A lysine stands out from the helical face of the target, a tetratricopeptide repeat protein from Rotaria sordida, with tyrosines and a glutamine nearby. The binder is a 114-residue nanobody. All structures and binding effects here are inferred by computation, and none is observed in an experiment.

Target sequence: MMYFNLARLYYRQENWTTALQIFQKSLNMVFEQDQQHPQLAEICNCLGLTYAHRKDCLKAEHYHRLDVEGAEKILPYDHPDLQRYQYQLEITLLQLNRIGIQHS

Starting nanobody: QVQLQESGGGLVQAGGSLRLSCAASGSTLSFDEAGWYRQAPGKQREFVAISVGRLLDYAGSVKGRFTISRDNAKNTVYLQMNSLEPEDTAVYYCNVQIKGNDYWGQGTQVTVSA

Predicted structure:
């Protein structure tokens, strides 16, 4: 978990580029250990949040769909983490609509 | 400076296959993330496939027909497209990330005739 905590430090410093790189290393390491590891959803959630800060809405939505889908396979439907992931996907979808309204 | 070269597009009849390639030059570093996106005329760019290490994911519309793969020694990502349909007609773009920086190809046209 060293890479995950390091990525979160860069994320808090608003260094989105470095945070992305290190979150992606963390994702690869955890996925190679266990393709259904519970932490995969949280790493994908952090990637989605970081891409949203980079204003890459397609990738943000993609990673948030992965975090929800991964968590749904492991967590009960009323688990607080799953509810948080679903809420963040909803926010991302609303941001996509708001960007479309502002640009159209 | 990193440059992406896409190849393998073209005209194919429905039911056929194509293999797209996207090779990076100007960097010896492997991709942190690699993917394929497509844009049909009059439509928005949409996700097709992504590879993050060994994690692979696909758009629902191509799952089971398309396969993303990569050759790290050649810094190349591939998209094998089987059972092509006219609705797959689009410009296909590769996207790679190296050390947190995004790079996009110029796109390659895929046209699937009935």
């Amino acid at each position: 978990m060293m890479y995950f905590n390091l990525a979160r430090l860069y994320y808090r410093q608003e260094n989105w580029t470095t945070a992305l790189q290190i979150f992606q290393k963390s994702l690869n390491m955890v996925f190679e250990q266990d393709q259904q590891h519970p932490q995969l959803a949280e790493i994908c959630n952090c990637l989605g949040l970081t891409y949203a800060h980079r204003k890459d809405c397609l990738k943000a939505e993609h990673y948030h769909r992965l975090d929800v889908e991964g968590a749904e396979k492991i967590l009960p439907y009323d688990h607080p983490d799953l509810q948080r992931y679903q809420y963040q996907l909803e926010i991302t979808l609303l941001q996509l609509n708001r960007i479309g309204i502002q640009h159209s | 400076q990193v440059q992406l070269q896409e190849s393998g597009g073209g005209l194919v009849q429905a039911g056929g296959s194509l293999r797209l390639s996207c090779a990076a030059s100007g960097s010896t570093l492997s991709f942190d993330e690699a993917g394929w996106y497509r844009q049909a005329p009059g439509k928005q760019r949409e996700f097709v496939a992504i590879s993050v290490g060994r994690l692979l994911d696909y758009a629902g519309s191509v799952k089971g027909r398309f396969t993303i793969s990569r050759d790290n020694a050649k810094n190349t990502v591939y998209l094998q497209m089987n059972s092509l349909e006219p609705e797959d007609t689009a410009v296909y773009y590769c996207n790679v990330q190296i050390k947190g920086n995004d790079y996009w190809g110029q796109g390659t046209q895929v046209t699937v005739s009935a």

Numbering runs sequentially along each chain and follows no antibody scheme. The lysine is target Lys59, initially met by binder Glu33 in CDR1 and Asn95 and Asp102 in CDR3. The binder's CDR2 lies against target Leu27, Phe31, His62 and Leu66.

## Mutant 1

Arg54→Met in CDR2 with Lys99→His in CDR3 is worth a look, because the pair is predicted to impair binding. Binder Arg54 originally rests against target Phe31 and Glu32, while Lys99 only grazes target Thr17 and Gln21. The mutant has no reliable placement, and the two mutations cannot be judged separately.

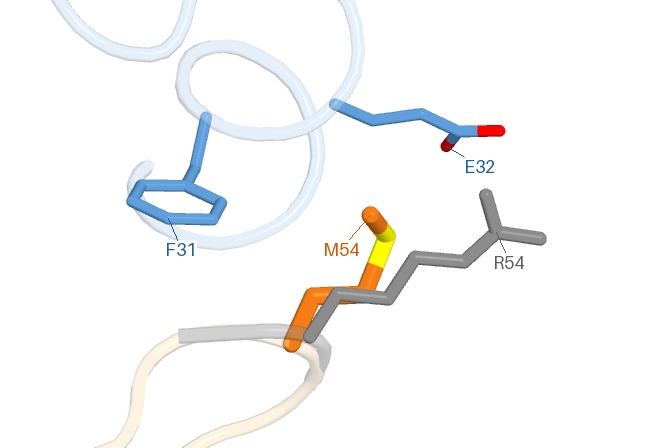
Arg54→Met beside target Phe31 and Glu32, with the old side chain gray, the new one orange and target residues blue. Here and below, any dashes link polar atoms that lie close in one sampled model; a bond that most other predictions lack is treated as absent in the text.

## Mutant 2

Leu55→Phe in CDR2 and Gln97→Asp in CDR3 together push predicted binding upward. Phe55 keeps the leucine's contacts with target Leu27 and Phe31 and also reaches Leu66. Asp97 preserves hydrogen bonds to target Gln24 and Tyr51, packs against that tyrosine and adds a salt bridge to Lys59. Either mutation could help, and both are carried forward in the best design so far.

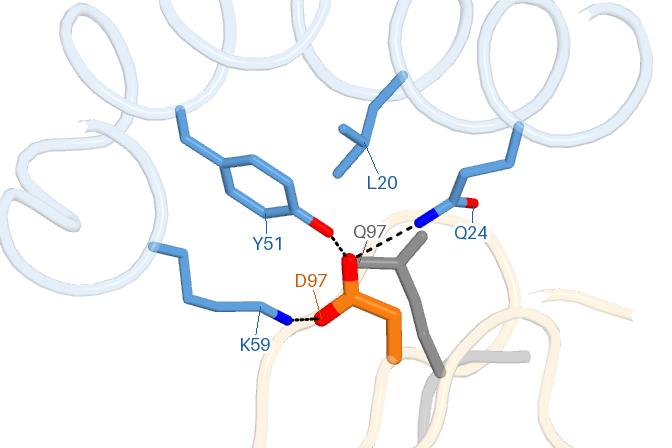
Gln97→Asp among target Gln24, Tyr51 and Lys59.

## Mutant 3

The Glu33→Leu mutant in CDR1 probably binds far worse, according to the modelling. The glutamate hydrogen-bonds to target Gln24, Tyr51 and Tyr63 and forms a salt bridge with Lys59. A leucine side chain can do neither, which may be why no dependable complex emerges.

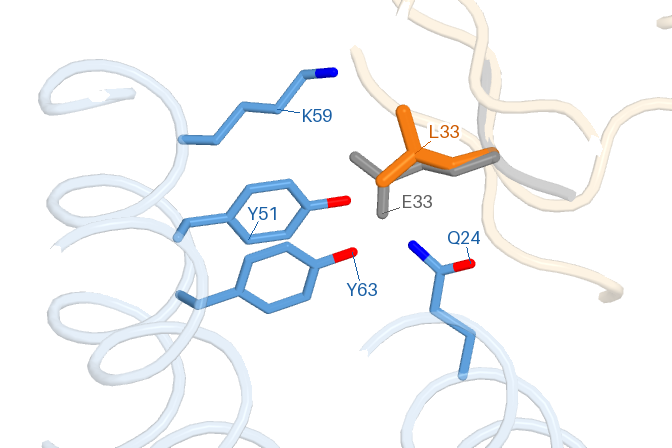
Glu33→Leu with target Gln24, Tyr51, Lys59 and Tyr63.

## Mutant 4

For Ile50→Val in CDR2, the computed change in binding is an increase. Isoleucine touches target His62 and Tyr63, whereas valine, one carbon smaller, touches only His62. Losing a contact does not explain the gain, though the smaller residue may ease crowding. Val50 joins the best design so far.

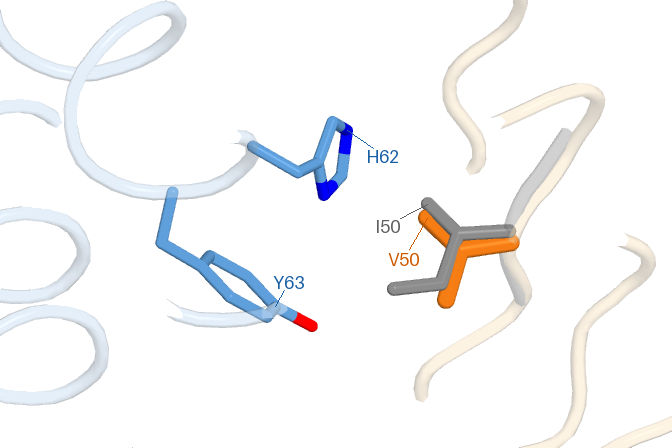
Ile50→Val next to target His62 and Tyr63.

## Mutant 5

Note that Asn95→Ile with Asp102→Met, both in CDR3, is expected to weaken the complex greatly. The mutations remove a hydrogen bond and a salt bridge, respectively, to target Lys59, and the nanobody's position becomes uncertain. Hydrophobic neighbours plausibly suit that charge poorly, but neither mutation is isolated.

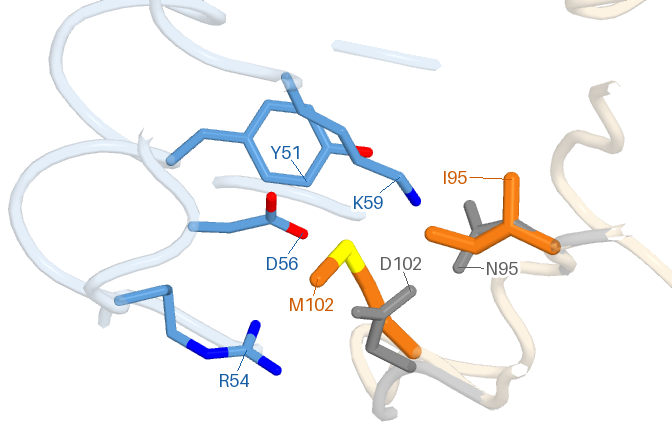
Asn95→Ile and Asp102→Met, laid onto the earlier design's pose, near target Asp56 and Lys59.

## Mutant 6

Phe55→Ile in CDR2 deserves attention, because it sharply impairs predicted binding. The phenylalanine spans target Leu27, Phe31 and Leu66, while the mutant yields no trustworthy pose. Isoleucine is also hydrophobic, so the likely problem is its shorter, branched shape.

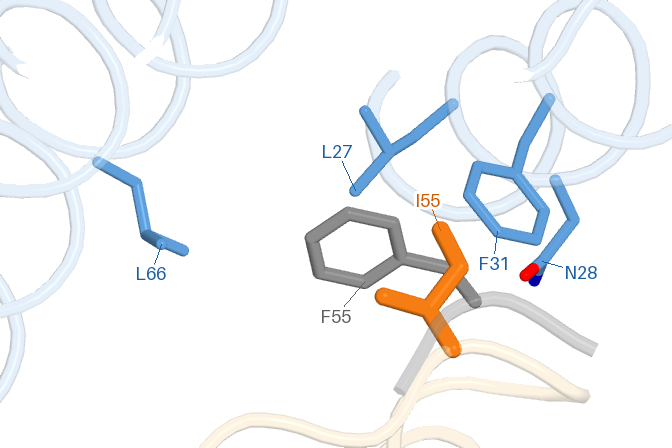
Phe55→Ile facing target Leu27, Phe31 and Leu66.

## Mutant 7

Asp102→Ser in CDR3 moves modelled binding upward. The aspartate forms a salt bridge with target Lys59 but also sits near the negatively charged Asp56. Serine only brushes these two and the target's Arg54. Relief from repulsion seems to outweigh the lost bridge, perhaps because binder Glu33 and Asp97 already pair with the lysine. Ser102 enters the best design so far.

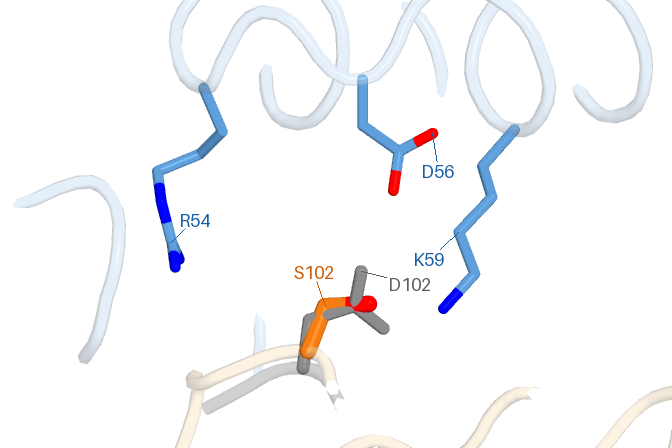
Asp102→Ser near target Arg54, Asp56 and Lys59.

## Mutant 8

The Gly100→Leu mutant in CDR3 is predicted to bind much worse. Glycine's backbone hydrogen-bonds to target Arg54, whereas leucine leans on Thr17 and lacks that bond here. Binder Asn95 also stops packing against target Lys59, although Tyr37 starts to. The loop may need glycine's small size or backbone freedom.

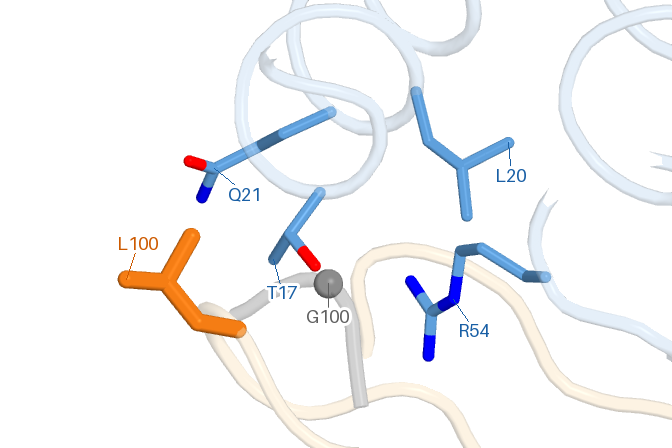
Gly100→Leu among target Thr17, Leu20, Gln21 and Arg54.

## Mutant 9

For Lys99→Leu in CDR3, computed binding is essentially unchanged. Lysine scarcely reaches target Thr17 and Gln21, and leucine settles against Gln21. A hydrophobic contact with this polar residue apparently offers little, and Lys99 stays.

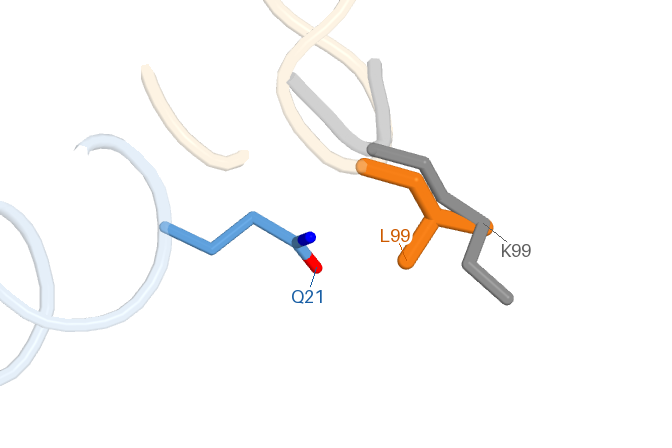
Lys99→Leu beside target Gln21.

## Mutant 10

Arg54→Lys in CDR2 is expected to leave the complex about as strong as before. In the best design so far, the arginine makes a backbone hydrogen bond with target Asn28, and both packs and forms a salt bridge with Glu32. Lysine loses only the bridge, which suggests it contributes little. Arg54 is retained.

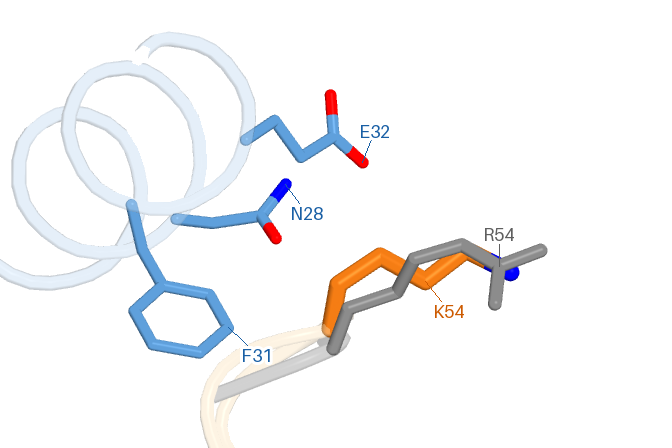
Binder Arg54→Lys with target Asn28, Phe31 and Glu32.

## Mutant 11

Glu33→Phe in CDR1 with Asp57→Phe in CDR2 merits a look, because it severely impairs predicted binding. Beyond the glutamate's polar network, the pair removes Asp57's hydrogen bond to target His62 and salt bridge to Arg65. No convincing binding geometry remains. Changing Glu33 could be enough to cause this, so Asp57's own value is unresolved.

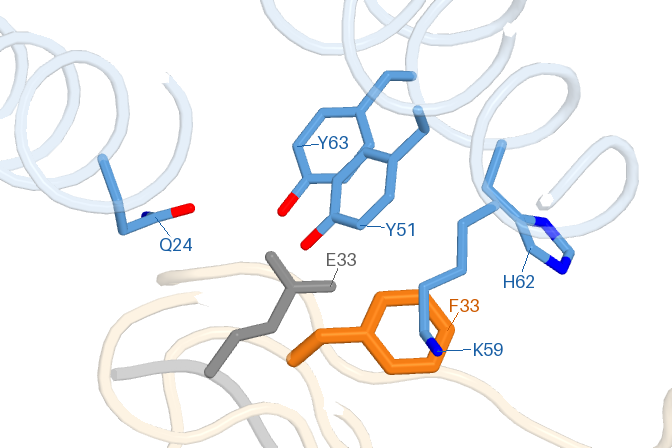
Glu33→Phe with target Gln24, Tyr51, Lys59 and Tyr63.

## Mutant 12

Phe55→Leu, restoring the starting CDR2 residue, pushes predicted binding downward. Leucine still meets target Leu27 and Phe31 but falls short of Leu66, and binder Asp57 now lies near the like charge of target Glu69. This reversal supports a contribution from the phenylalanine itself in mutant 2.

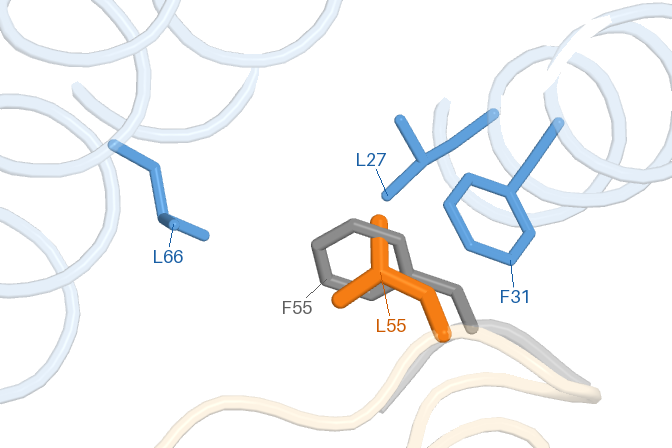
Phe55→Leu against target Leu27, Phe31 and Leu66.

## Mutant 13

With Asp32→Tyr in CDR1 and Gly53→Ala in CDR2, the modelled nanobody probably binds far worse. Binder position 32 stays at the fringe of target Gln21 and Gln24, while Ala53 presses on Asn28, which glycine hardly meets. Binder Asn95 loses its packing on target Lys59, and Ser102 gains a hydrogen bond to Asp56. These modest shifts do not explain so large a drop.

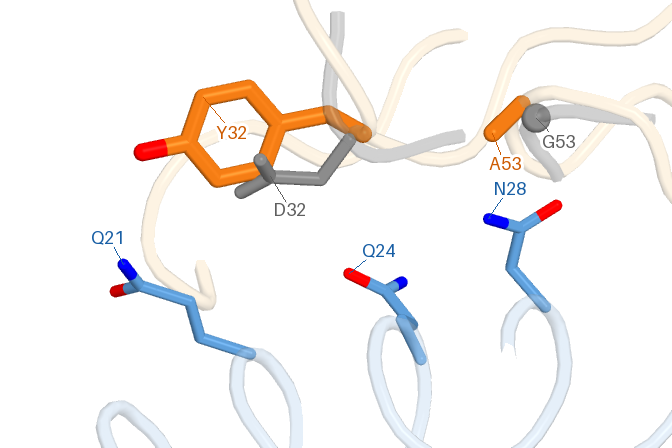
Asp32→Tyr and Gly53→Ala near target Gln21, Gln24 and Asn28.

## Mutant 14

For Glu33→Tyr in CDR1 with Gly100→Leu in CDR3, the computed change is a large decrease in binding. Tyr33 merely packs on target Lys59, giving up the glutamate's polar bonds, and binder Asp97 loses its bond to target Gln24. Leu100 contacts target Thr17, Leu20 and Gln21, this time keeping the backbone bond to Arg54. Added packing seems a poor substitute for the polar network, though Leu100 is also unfavorable alone.

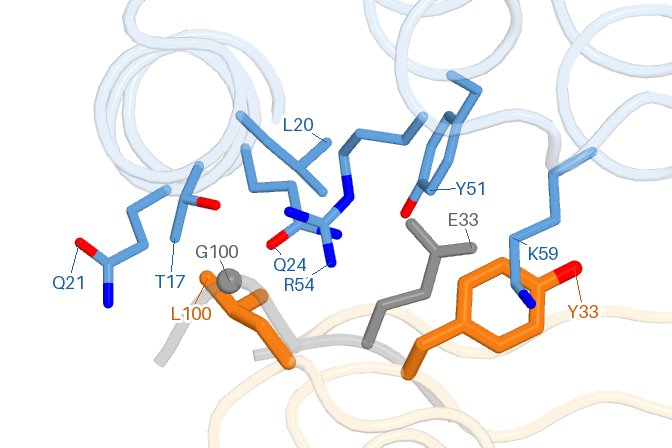
Glu33→Tyr and Gly100→Leu with target Thr17, Gln21, Gln24, Arg54 and Lys59.

## Mutant 15

Note that Asp97→His in CDR3 is expected to weaken the complex substantially. Histidine packs on target Tyr51 and hydrogen-bonds to Lys59, but forfeits aspartate's salt bridge and its hydrogen bonds to Gln24 and Tyr51. A compact negative group appears to serve these three partners better.

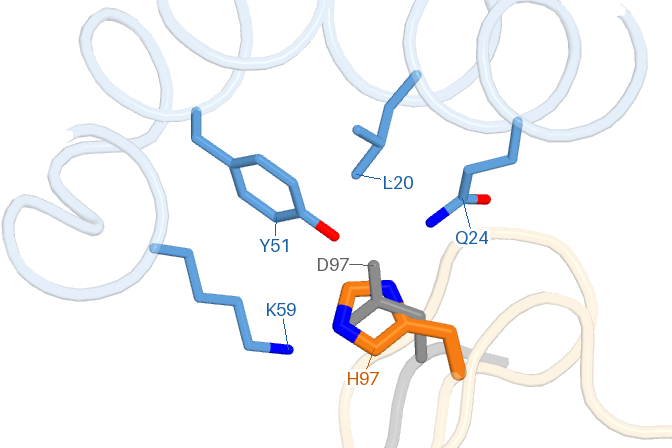
Asp97→His among target Gln24, Tyr51 and Lys59.

## Mutant 16

Phe55→Leu in CDR2 with Lys99→Asn in CDR3 is worth examining, because it greatly impairs predicted binding. Leu55 again misses target Leu66, while Asn99 turns a glancing contact with Gln21 into packing and a hydrogen bond. The drop exceeds that of Phe55→Leu alone, hinting that asparagine adds a cost that its contacts do not reveal.

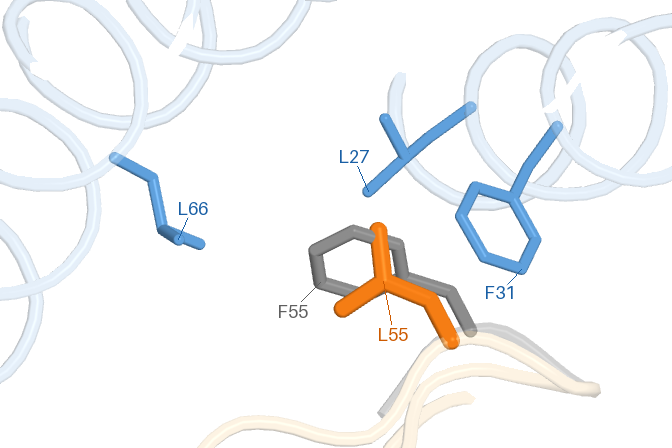
Phe55→Leu beside target Leu27, Phe31 and Leu66.

## Mutant 17

Phe55→Tyr in CDR2 shifts modelled binding downward. The ring keeps target Leu27 and Phe31 but loses Leu66, and binder Asp57 no longer hydrogen-bonds to target His62. The added hydroxyl may sit poorly in this hydrophobic patch and displace the ring.

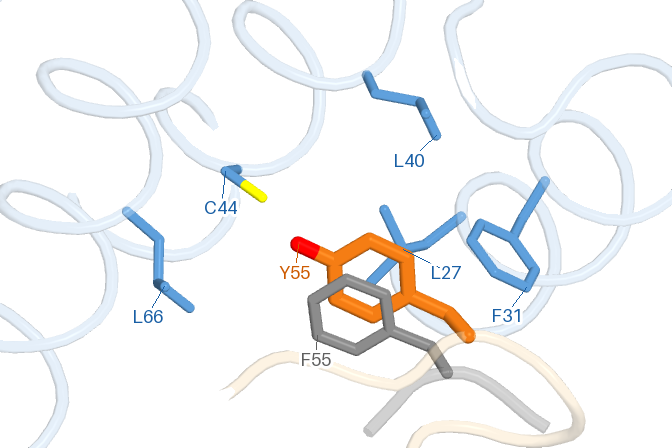
Phe55→Tyr among target Leu27, Phe31, Leu40, Cys44 and Leu66.

## Mutant 18

The Glu33→Met mutant in CDR1 is predicted to bind worse. Methionine packs on target Lys59 but makes none of the glutamate's hydrogen bonds or its salt bridge. A new bond from binder Ser102 to that lysine apparently fails to compensate. Flexibility may explain why methionine costs less than leucine, but it cannot supply the charge.

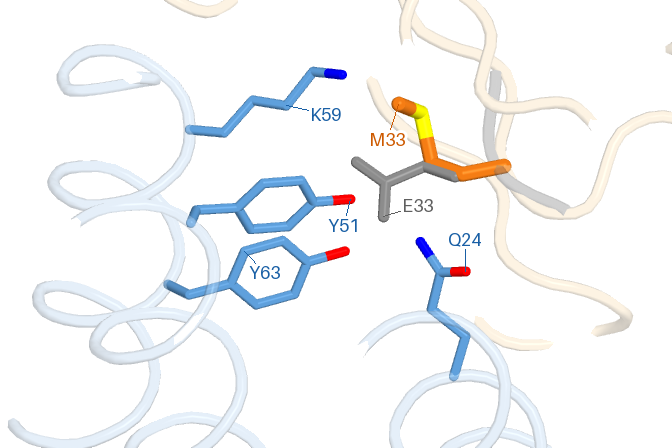
Glu33→Met with target Gln24, Tyr51, Lys59 and Tyr63.

## What the target wants

The best design overall is mutant 7, carrying Ile50→Val, Leu55→Phe, Gln97→Asp and Asp102→Ser. It is predicted to bind far better than the start, with a confidently modelled interface.

Final nanobody: QVQLQESGGGLVQAGGSLRLSCAASGSTLSFDEAGWYRQAPGKQREFVAVSVGRFLDYAGSVKGRFTISRDNAKNTVYLQMNSLEPEDTAVYYCNVDIKGNSYWGQGTQVTVSA

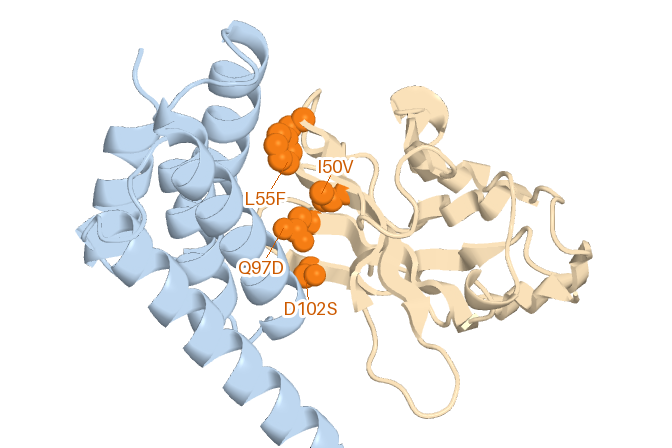
The final complex, with the target pale blue, the binder pale orange and side chains that differ from the start as orange spheres.

The predictions favor two acidic binder residues, Glu33 and Asp97, paired with target Lys59 and hydrogen-bonded to Gln24 and Tyr51, with Glu33 also reaching Tyr63. Binder Asn95 bonds to the same lysine, and Asp57 to target His62 and Arg65, though neither is tested alone. On the hydrophobic patch of target Leu27, Phe31 and Leu66, binder position 55 does best with phenylalanine, ahead of leucine, isoleucine and tyrosine.

Elsewhere they favor small binder residues: Val50 against target His62, Gly100 beside target Arg54 and a neutral Ser102 near target Asp56. Binder position 54 tolerates lysine and position 99 leucine, without predicted gain. They argue against trading the two central acids for packing, adding bulk at binder position 100, or placing negative charge beside target Asp56.